# Substitutions in a minibinder against a Pseudomonadota nucleotidyltransferase

The target is a nucleotidyltransferase from a Pseudomonadota bacterium, possibly one domain of the protein.

Target sequence: MVLAEPISVALEVAAVLERLGVRFGLGGSVASSVYGVPRSTHDVDLVAELERQHVAPLVDALALHFHVDADLVREAVERGSSFNAIHLATMMKVDVFVSTGSAFHRRELARLRSITVEGRVLPVVSPEDIVVEKLRCFRLGGGASERQWRDAVAVLRVQGPRLDASYLREWAAALGVPDDLERALAEAADNDS

Starting binder sequence: RSLLEEARELFEELRALFRRFEASGGNDERLFRSLDRFMERFADFYIKNPSFRDPRQRRNSERNRLFRRFLKLYNRWLRIERRRRGRRR

The two are predicted to dock like this:
């Protein structure tokens, strides 16, 4: 399975977050592979409700198998940004995005899906939220990332009528990508001939 | 040339390039792109050569010390890359 290595790395981080009582979800390419067309990836993305008290124990728990910078973790938690942990055995990058109290982040965490992956149940960001995030990443990259675009379209195509279209439109507009969403929806609706 | 000698040379090249980039105030686009390519190449070197990445054996060996020094620069680079590109997930 093309997701075996990323899932294995995600499980290591997930176990630490679970022990700390931190709410989290798998995002990025792993999530879009779950809902759309699987592809290999060198990145694992997580959203996590990390607070100041979690910094030291998270860094200590990860240190055996990951390279992680305690100062950068603390900064990410304080500013609501992100940090990297580098998995030593594979060099896979784990990007951890600190969930803030924003309206979108609260909705994202409230909408996590429990998905069985490699025989384990893991919380995964919803397919609607992944589409919107992929389109946002596409736009922030100047519209050049064909991979982010294809991931978003694949989720739209595979999930089809199961998606909440009004939710998609609301949050695409809120995050500045309403036109990108309409283009992606049109592409997904085309016969893939 | 041995694998260890190759790793030393790559690391010194990386350090020199990183220093030039920092001396430019972090504004030289050609140096930024050169660093971006170099970081991927050097990460690939470590992927292909797992003996450099064994944290449980020979922690004080030169191979492990070079790897740890690379990781410090790589993590600094990822922060710079993220800020400059405005990247989220």
């Amino acid at each position: 399975m093309v997701l075996a290595e990323p899932i294995s790395v995600a499980l290591e981080v997930a176990a630490v977050l679970e022990r700390l009582g931190v709410r989290f979800g798998l995002g990025g390419s792993v999530a879009s592979s779950v809902y759309g067309v699987p592809r290999s990836t060198h990145d694992v993305d997580l959203v996590a409700e990390l607070e100041r008290q979690h910094v030291a124990p998270l860094v200590d728990a990860l240190a055996l198998h990951f390279h992680v910078d305690a100062d950068l973790v603390r900064e990410a938690v304080e500013r609501g940004s992100s940090f990297n942990a580098i998995h030593l055995a594979t060099m896979m990058k784990v990007d951890v995005f600190v969930s803030t109290g924003s309206a979108f982040h609260r909705r994202e965490l409230a909408r996590l899906r429990s998905i069985t992956v490699e025989g384990r149940v893991l919380p995964v960001v919803s397919p609607e939220d992944i589409v919107v995030e992929k389109l946002r990443c596409f736009r922030l990259g100047g519209g050049a990332s064909e991979r982010q675009w294809r991931d978003a379209v694949a989720v739209l195509r595979v999930q089809g009528p199961r998606l909440d279209a009004s939710y998609l439109r609301e949050w695409a507009a809120a995050l500045g990508v309403p036109d990108d969403l309409e283009r992606a929806l049109a592409e997904a609706a085309d016969n893939d001939s | 040339r041995s694998l260890l000698e190759e790793a030393r040379e790559l690391f010194e090249e990386l350090r020199a390039l990183f220093r030039r980039f920092e001396a430019s105030g972090g504004n030289d686009e050609r140096l930024f792109r050169s660093l971006d390519r170099f970081m991927e190449r050097f990460a690939d070197f470590y992927i292909k050569n797992p003996s450099f990445r064994d944290p449980r054996q020979r922690r004080n060996s030169e191979r492990n010390r070079l790897f740890r020094r690379f990781l410090k620069l790589y993590n600094r680079w990822l922060r710079i890359e993220r800020r400059r590109r405005g990247r989220r997930r």

All structures and binding outcomes described here are computational predictions, not measurements.

## Arg88Lys

The first variant puts lysine in place of Arg88, which lies in the binder's C-terminal tail and rests against the target's Phe97. Predicted affinity is essentially unchanged, and the starting design remains the baseline. Lys88 makes a backbone hydrogen bond with the target's Arg136, while the binder's Arg87 gains a salt bridge to target Asp95. The tail seems able to trade one set of contacts for another.

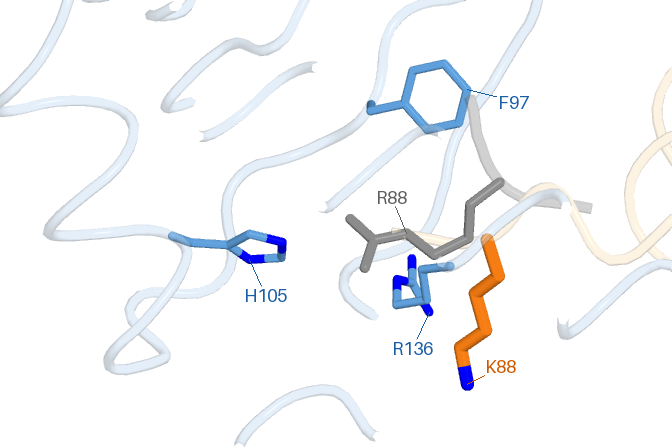
Arg88Lys is shown with the old side chain in gray, the new one in orange, and target residues Phe97, His105 and Arg136 in blue. Only one of the repeated predictions is pictured each time, with dashes for its possible hydrogen bonds; the discussion ignores those that don't recur across predictions.

## Leu71Trp

Leu71, on the binder's third helix, lies against the target's His67 and Ile86 and is here replaced by tryptophan. The variant ranks far worse and is discarded. No reliable binding geometry emerges, so the cause can only be inferred: a broad, rigid indole probably cannot fit where leucine sits.

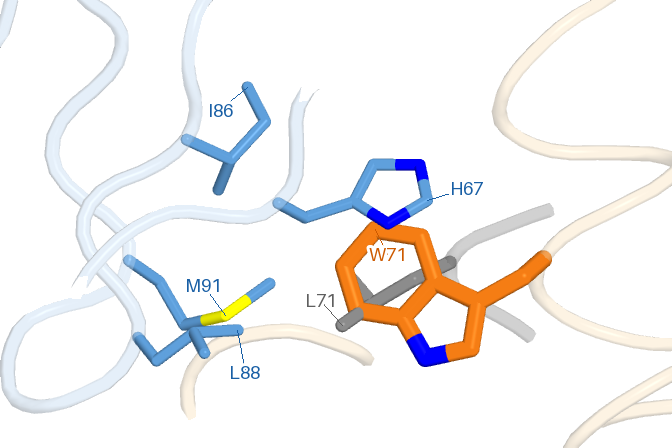
Leu71Trp is shown with target residues His67, Ile86, Leu88 and Met91.

## Phe67Tyr

This substitution adds a hydroxyl to Phe67, a third-helix residue whose ring meets the target's Leu88 and Met91. The variant is predicted to bind better and becomes the baseline. Tyr67 keeps both nonpolar contacts and forms a hydrogen bond to the backbone of Leu88, which the binder's Arg68 now also touches. The gain likely comes from reaching a polar group in this target loop without giving up the ring's packing.

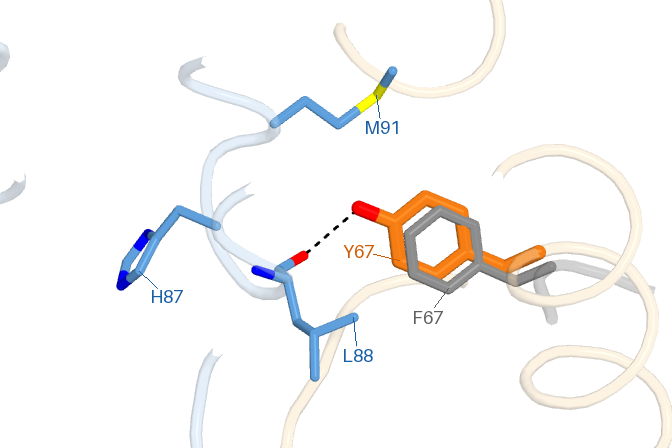
Phe67Tyr is shown with target residues His87, Leu88 and Met91.

## Arg53Trp

From a binder loop, Arg53 hydrogen-bonds to the backbone of the target's Ala89 and leans on Ala89 and Met91. With tryptophan in its place, predicted affinity is much lower, and the baseline stands. The variant cannot be placed on the target with confidence. Tryptophan lacks arginine's flexible reach and guanidinium group, so it probably cannot preserve the backbone bond.

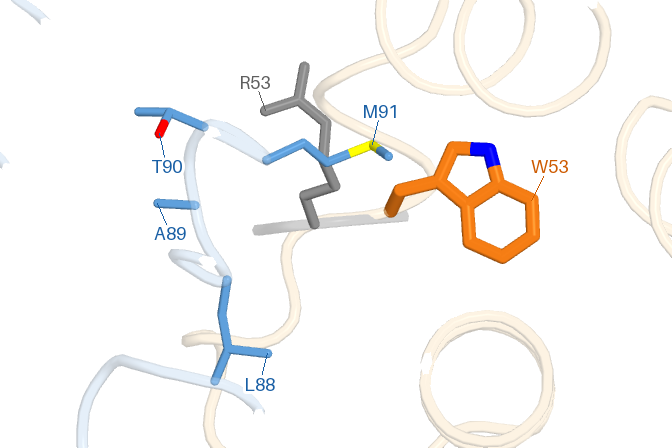
Arg53Trp, superimposed on the earlier design's pose, is shown with target residues Leu88, Ala89, Thr90 and Met91.

## Leu71Tyr

Tyrosine now replaces the binder's Leu71 in its contact with target His67 and Ile86. This variant ranks far below the baseline and is dropped. As with tryptophan, there is no dependable model of the complex. Together the two results suggest a snug site that suits a compact aliphatic side chain and has little room for a large aromatic one.

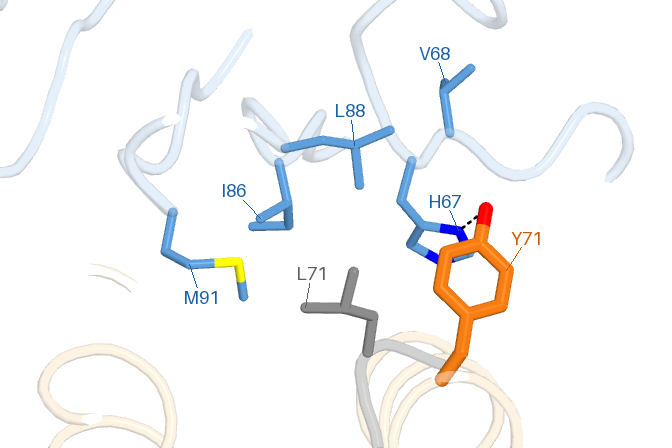
Leu71Tyr is shown with target residues His67, Val68, Ile86, Leu88 and Met91.

## Asn75Met

One helical turn further on, the binder's Asn75 also touches target His67 and Ile86. Changing it to methionine leaves the ranking about level, so asparagine is retained. Met75 extends the contact to the target's Leu72 and Asn84. Meanwhile, target Met91 gains packing from the binder's Phe70 and Tyr74 but loses it from Arg53. These shifts may offset one another, and a wider nonpolar contact evidently need not raise predicted affinity.

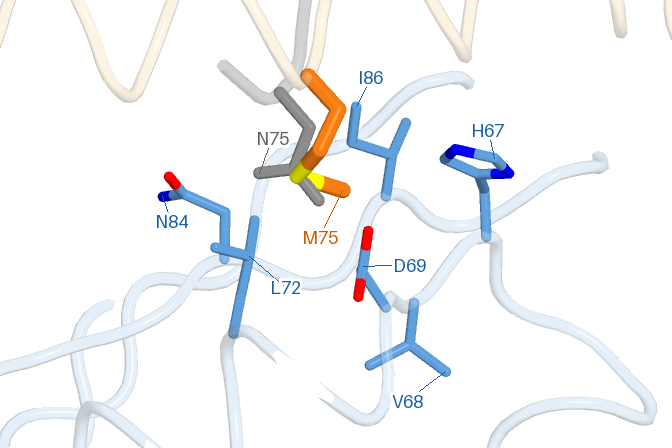
Asn75Met is shown with target residues His67, Asp69, Leu72, Asn84 and Ile86.

## Leu78Lys

Leu78, also on the third helix, sits against Asn84 and Lys93 on the target's strands. The lysine variant is predicted to bind far worse and is set aside. Its placement on the target is uncertain. A plausible reason is that leucine fits closely against these side chains, whereas lysine changes that shape and brings a positive charge near the target's Lys93.

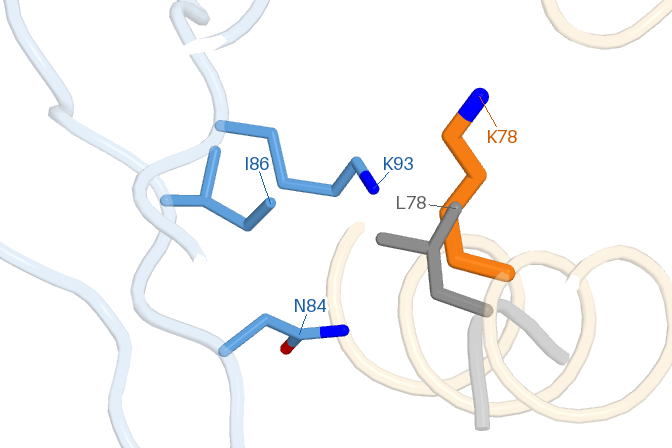
Leu78Lys is shown with target residues Asn84, Ile86 and Lys93.

## Arg53Lys

Lysine keeps the positive charge of the binder's Arg53, which bonds to the backbone of target Ala89 and contacts Met91. Predicted affinity falls steeply, so arginine stays. No trustworthy pose is found, and charge alone appears insufficient. The target loop may require the length and planar hydrogen-bond donors of arginine.

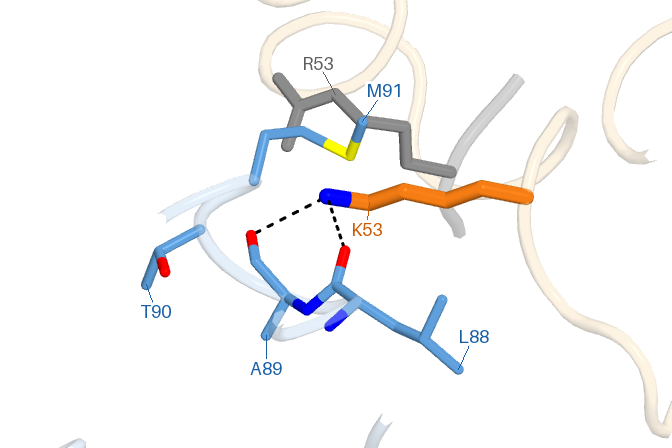
Arg53Lys is shown with target residues Leu88, Ala89, Thr90 and Met91.

## Ile47Val

Ile47, on the binder's second helix, rests on the target's Met91, and valine shortens it by one carbon. The variant ranks worse and is not kept. The new side chain only grazes Met91. Its shorter reach may contribute, although the contacts alone do not establish the cause.

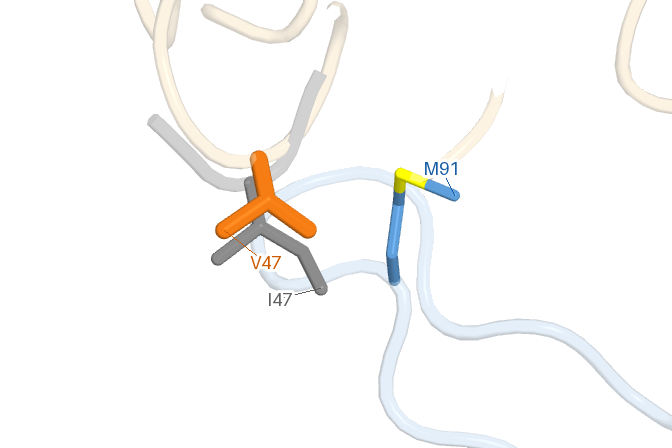
Ile47Val is shown with target residue Met91.

## Arg89Tyr

The binder's last residue, Arg89, makes only glancing contact with the target's Gln148. With tyrosine there, the design is predicted to bind about as well as the baseline, which is retained. Tyr89 settles against target Val47, Phe97 and Glu133. Contacts made by a presumably mobile chain end may be too loosely held to add much.

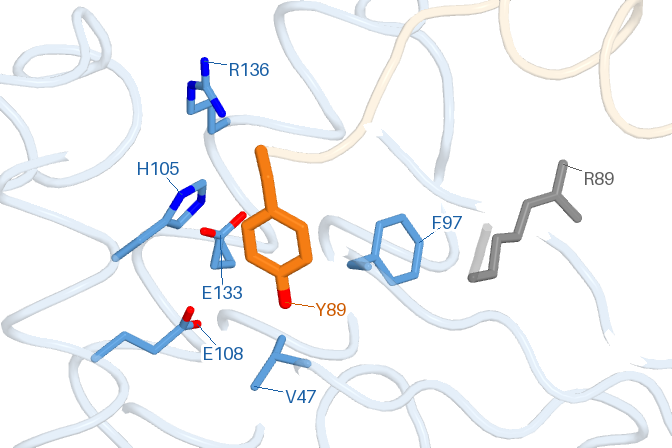
Arg89Tyr is shown with target residues Val47, Phe97, Glu108 and Glu133, with the old binder superimposed on the new pose.

## Tyr46Phe

This substitution removes the hydroxyl from Tyr46, a second-helix residue in contact with the target's Met91. Predicted affinity is higher, and the variant, which also carries Tyr67, becomes the baseline. Phe46 touches the same methionine, so the contacts do not explain the gain. A wholly nonpolar ring may simply suit these surroundings, or the binder's own core, better.

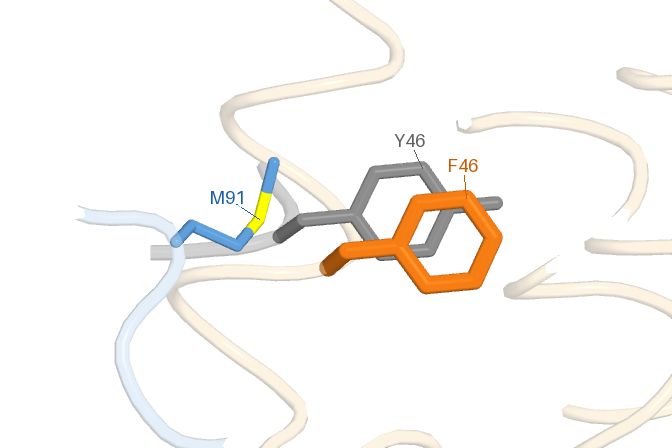
Tyr46Phe is shown with target residue Met91.

## Leu78Tyr

Tyrosine is substituted for the binder's Leu78, beside target Asn84 and Lys93. The variant ranks far worse, leaving the baseline as it is. Tyr78 hydrogen-bonds to the target's Ser82 and contacts Ser82, Phe83, Asn84 and Asp95, but the binder shifts position. Its Asn75 leaves target Ile86, and its Arg89 loses both a salt bridge to Glu108 and contact with Glu133. The larger ring seems to win local contacts at the expense of the overall fit.

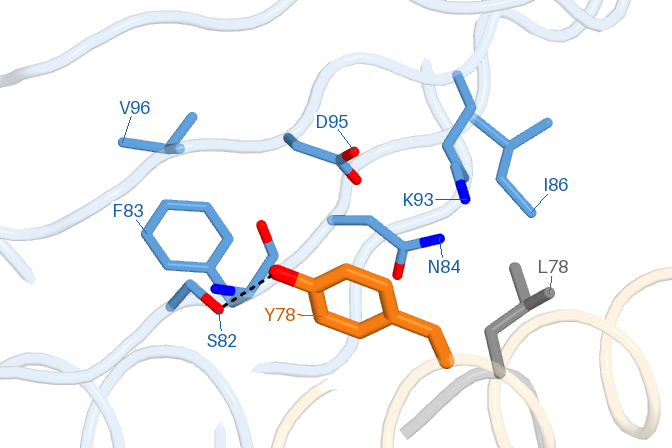
Leu78Tyr is shown with target residues Ser82, Phe83, Asn84, Lys93 and Asp95.

## Ile47Lys

Here the binder's Ile47, which lies against target Met91, becomes lysine. Predicted affinity holds roughly steady, and isoleucine is kept. Lys47 merely brushes the target's His42 and Met91, while the binder's Arg82 gains a hydrogen bond to target Asn84, which may compensate. Since valine and lysine both loosen the Met91 contact yet fare differently, that contact cannot by itself account for the results at this position.

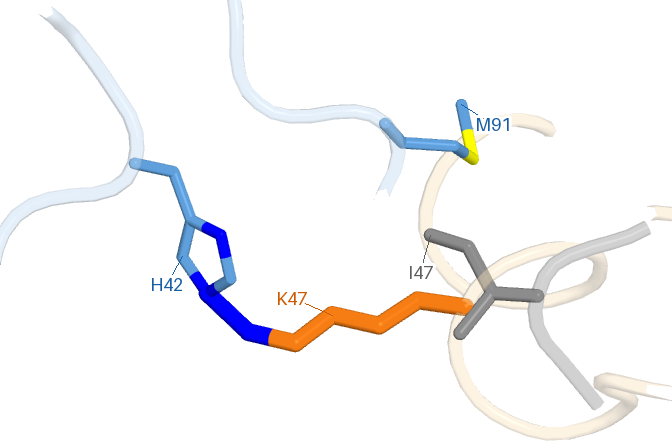
Ile47Lys is shown with target residues His42 and Met91.

## Arg53Gln

Glutamine, a neutral hydrogen-bond donor, replaces the binder's Arg53 at the backbone of target Ala89 and alongside Met91. The design is predicted to bind much worse and is discarded. Once more the complex cannot be modelled with confidence. Aromatic, cationic and neutral polar replacements all fare poorly, which points to a need for arginine's particular reach and bonding geometry.

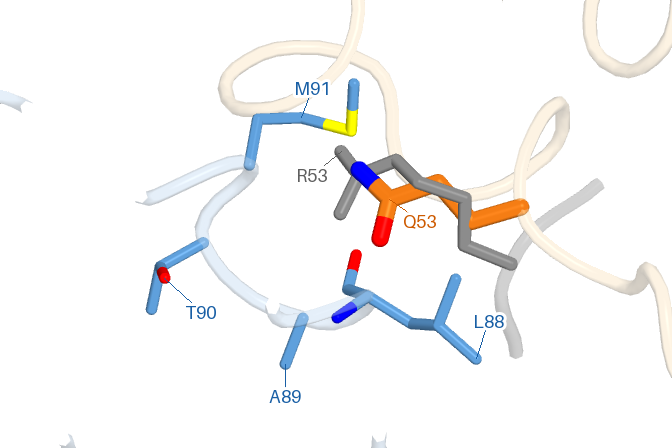
Arg53Gln is shown with target residues Leu88, Ala89, Thr90 and Met91.

## Arg79Ser

The binder's Arg79, on the third helix, touches target Leu72 and forms a salt bridge with Glu75, but also lies close to the target's own Arg79. Replacing it with serine gives a variant that ranks better and becomes the baseline. Ser79 keeps the Leu72 contact and gives up both the salt bridge and the close approach of like charges. Elsewhere, the binder's Phe46 loses contact with target Met91. Relief of repulsion probably outweighs the lost ion pair, especially as the binder's Arg83 pairs with Glu75 in this variant.

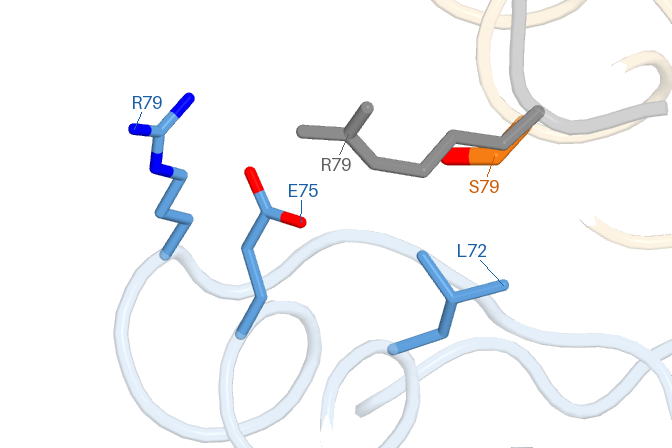
Arg79Ser is shown with target residues Leu72, Glu75 and Arg79.

## Arg88Ala

In the current baseline, the binder's Arg88 forms salt bridges with target Asp43 and Asp95. Trimming it to alanine makes no appreciable difference to predicted affinity, and the substitution is not adopted. Ala88 only skims the target's Phe97, Glu133, Arg136, Cys137 and Leu140. As lysine is also tolerated, these salt bridges appear dispensable, perhaps because the tail can rearrange.

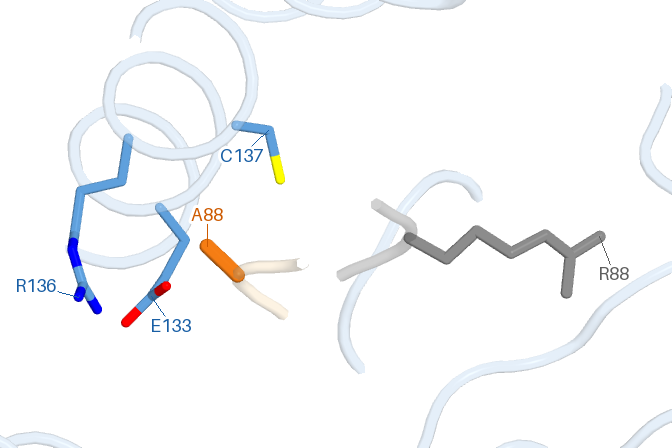
Arg88Ala is shown with target residues Glu133, Arg136 and Cys137, with the old binder superimposed on the new pose.

## Tyr46Phe/Phe67Tyr/Arg79Ser

The best design overall carries Tyr46Phe/Phe67Tyr/Arg79Ser. It ranks far better than the starting design, and its interface is predicted with confidence.

Final binder sequence: RSLLEEARELFEELRALFRRFEASGGNDERLFRSLDRFMERFADFFIKNPSFRDPRQRRNSERNRLYRRFLKLYNRWLSIERRRRGRRR

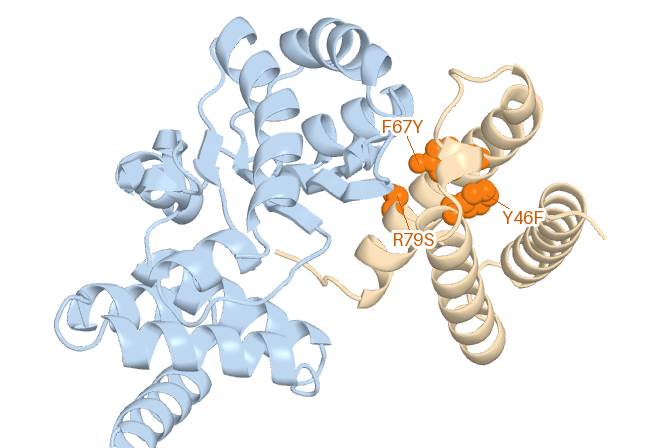
The final complex is shown with the target in pale blue, the binder in pale orange, and the side chains that differ from the start as orange spheres.

The predictions favor a binder that holds the target's Leu88 to Met91 segment through both backbone hydrogen bonds and nonpolar packing. At binder position 53 they favor arginine, bonded to the backbone of Ala89, over every alternative tried. At position 67 they favor tyrosine, which covers Leu88 and Met91 while bonding to the Leu88 backbone. Nearby in the binder, phenylalanine is preferred to tyrosine at 46, and isoleucine to valine at 47, where lysine is also tolerated.

Along the third helix, the predictions favor leucine at 71, facing target His67 and Ile86, and at 78, near target Asn84 and Lys93. Large aromatic residues at either position, and lysine at 78, are best avoided. Position 75 accepts asparagine or methionine. At 79, small, uncharged serine is preferred to an arginine that approaches the target's Arg79. The binder's Tyr74, Arg82 and Arg83 also contact the target but are not varied, so their importance is untested.

The tail positions 88 and 89 form salt bridges in the final model, yet the substitutions tried there leave predicted affinity about the same. What the predictions reward is a close fit of the third helix, hydrogen bonds to the target's loop backbone, and less crowding of like charges.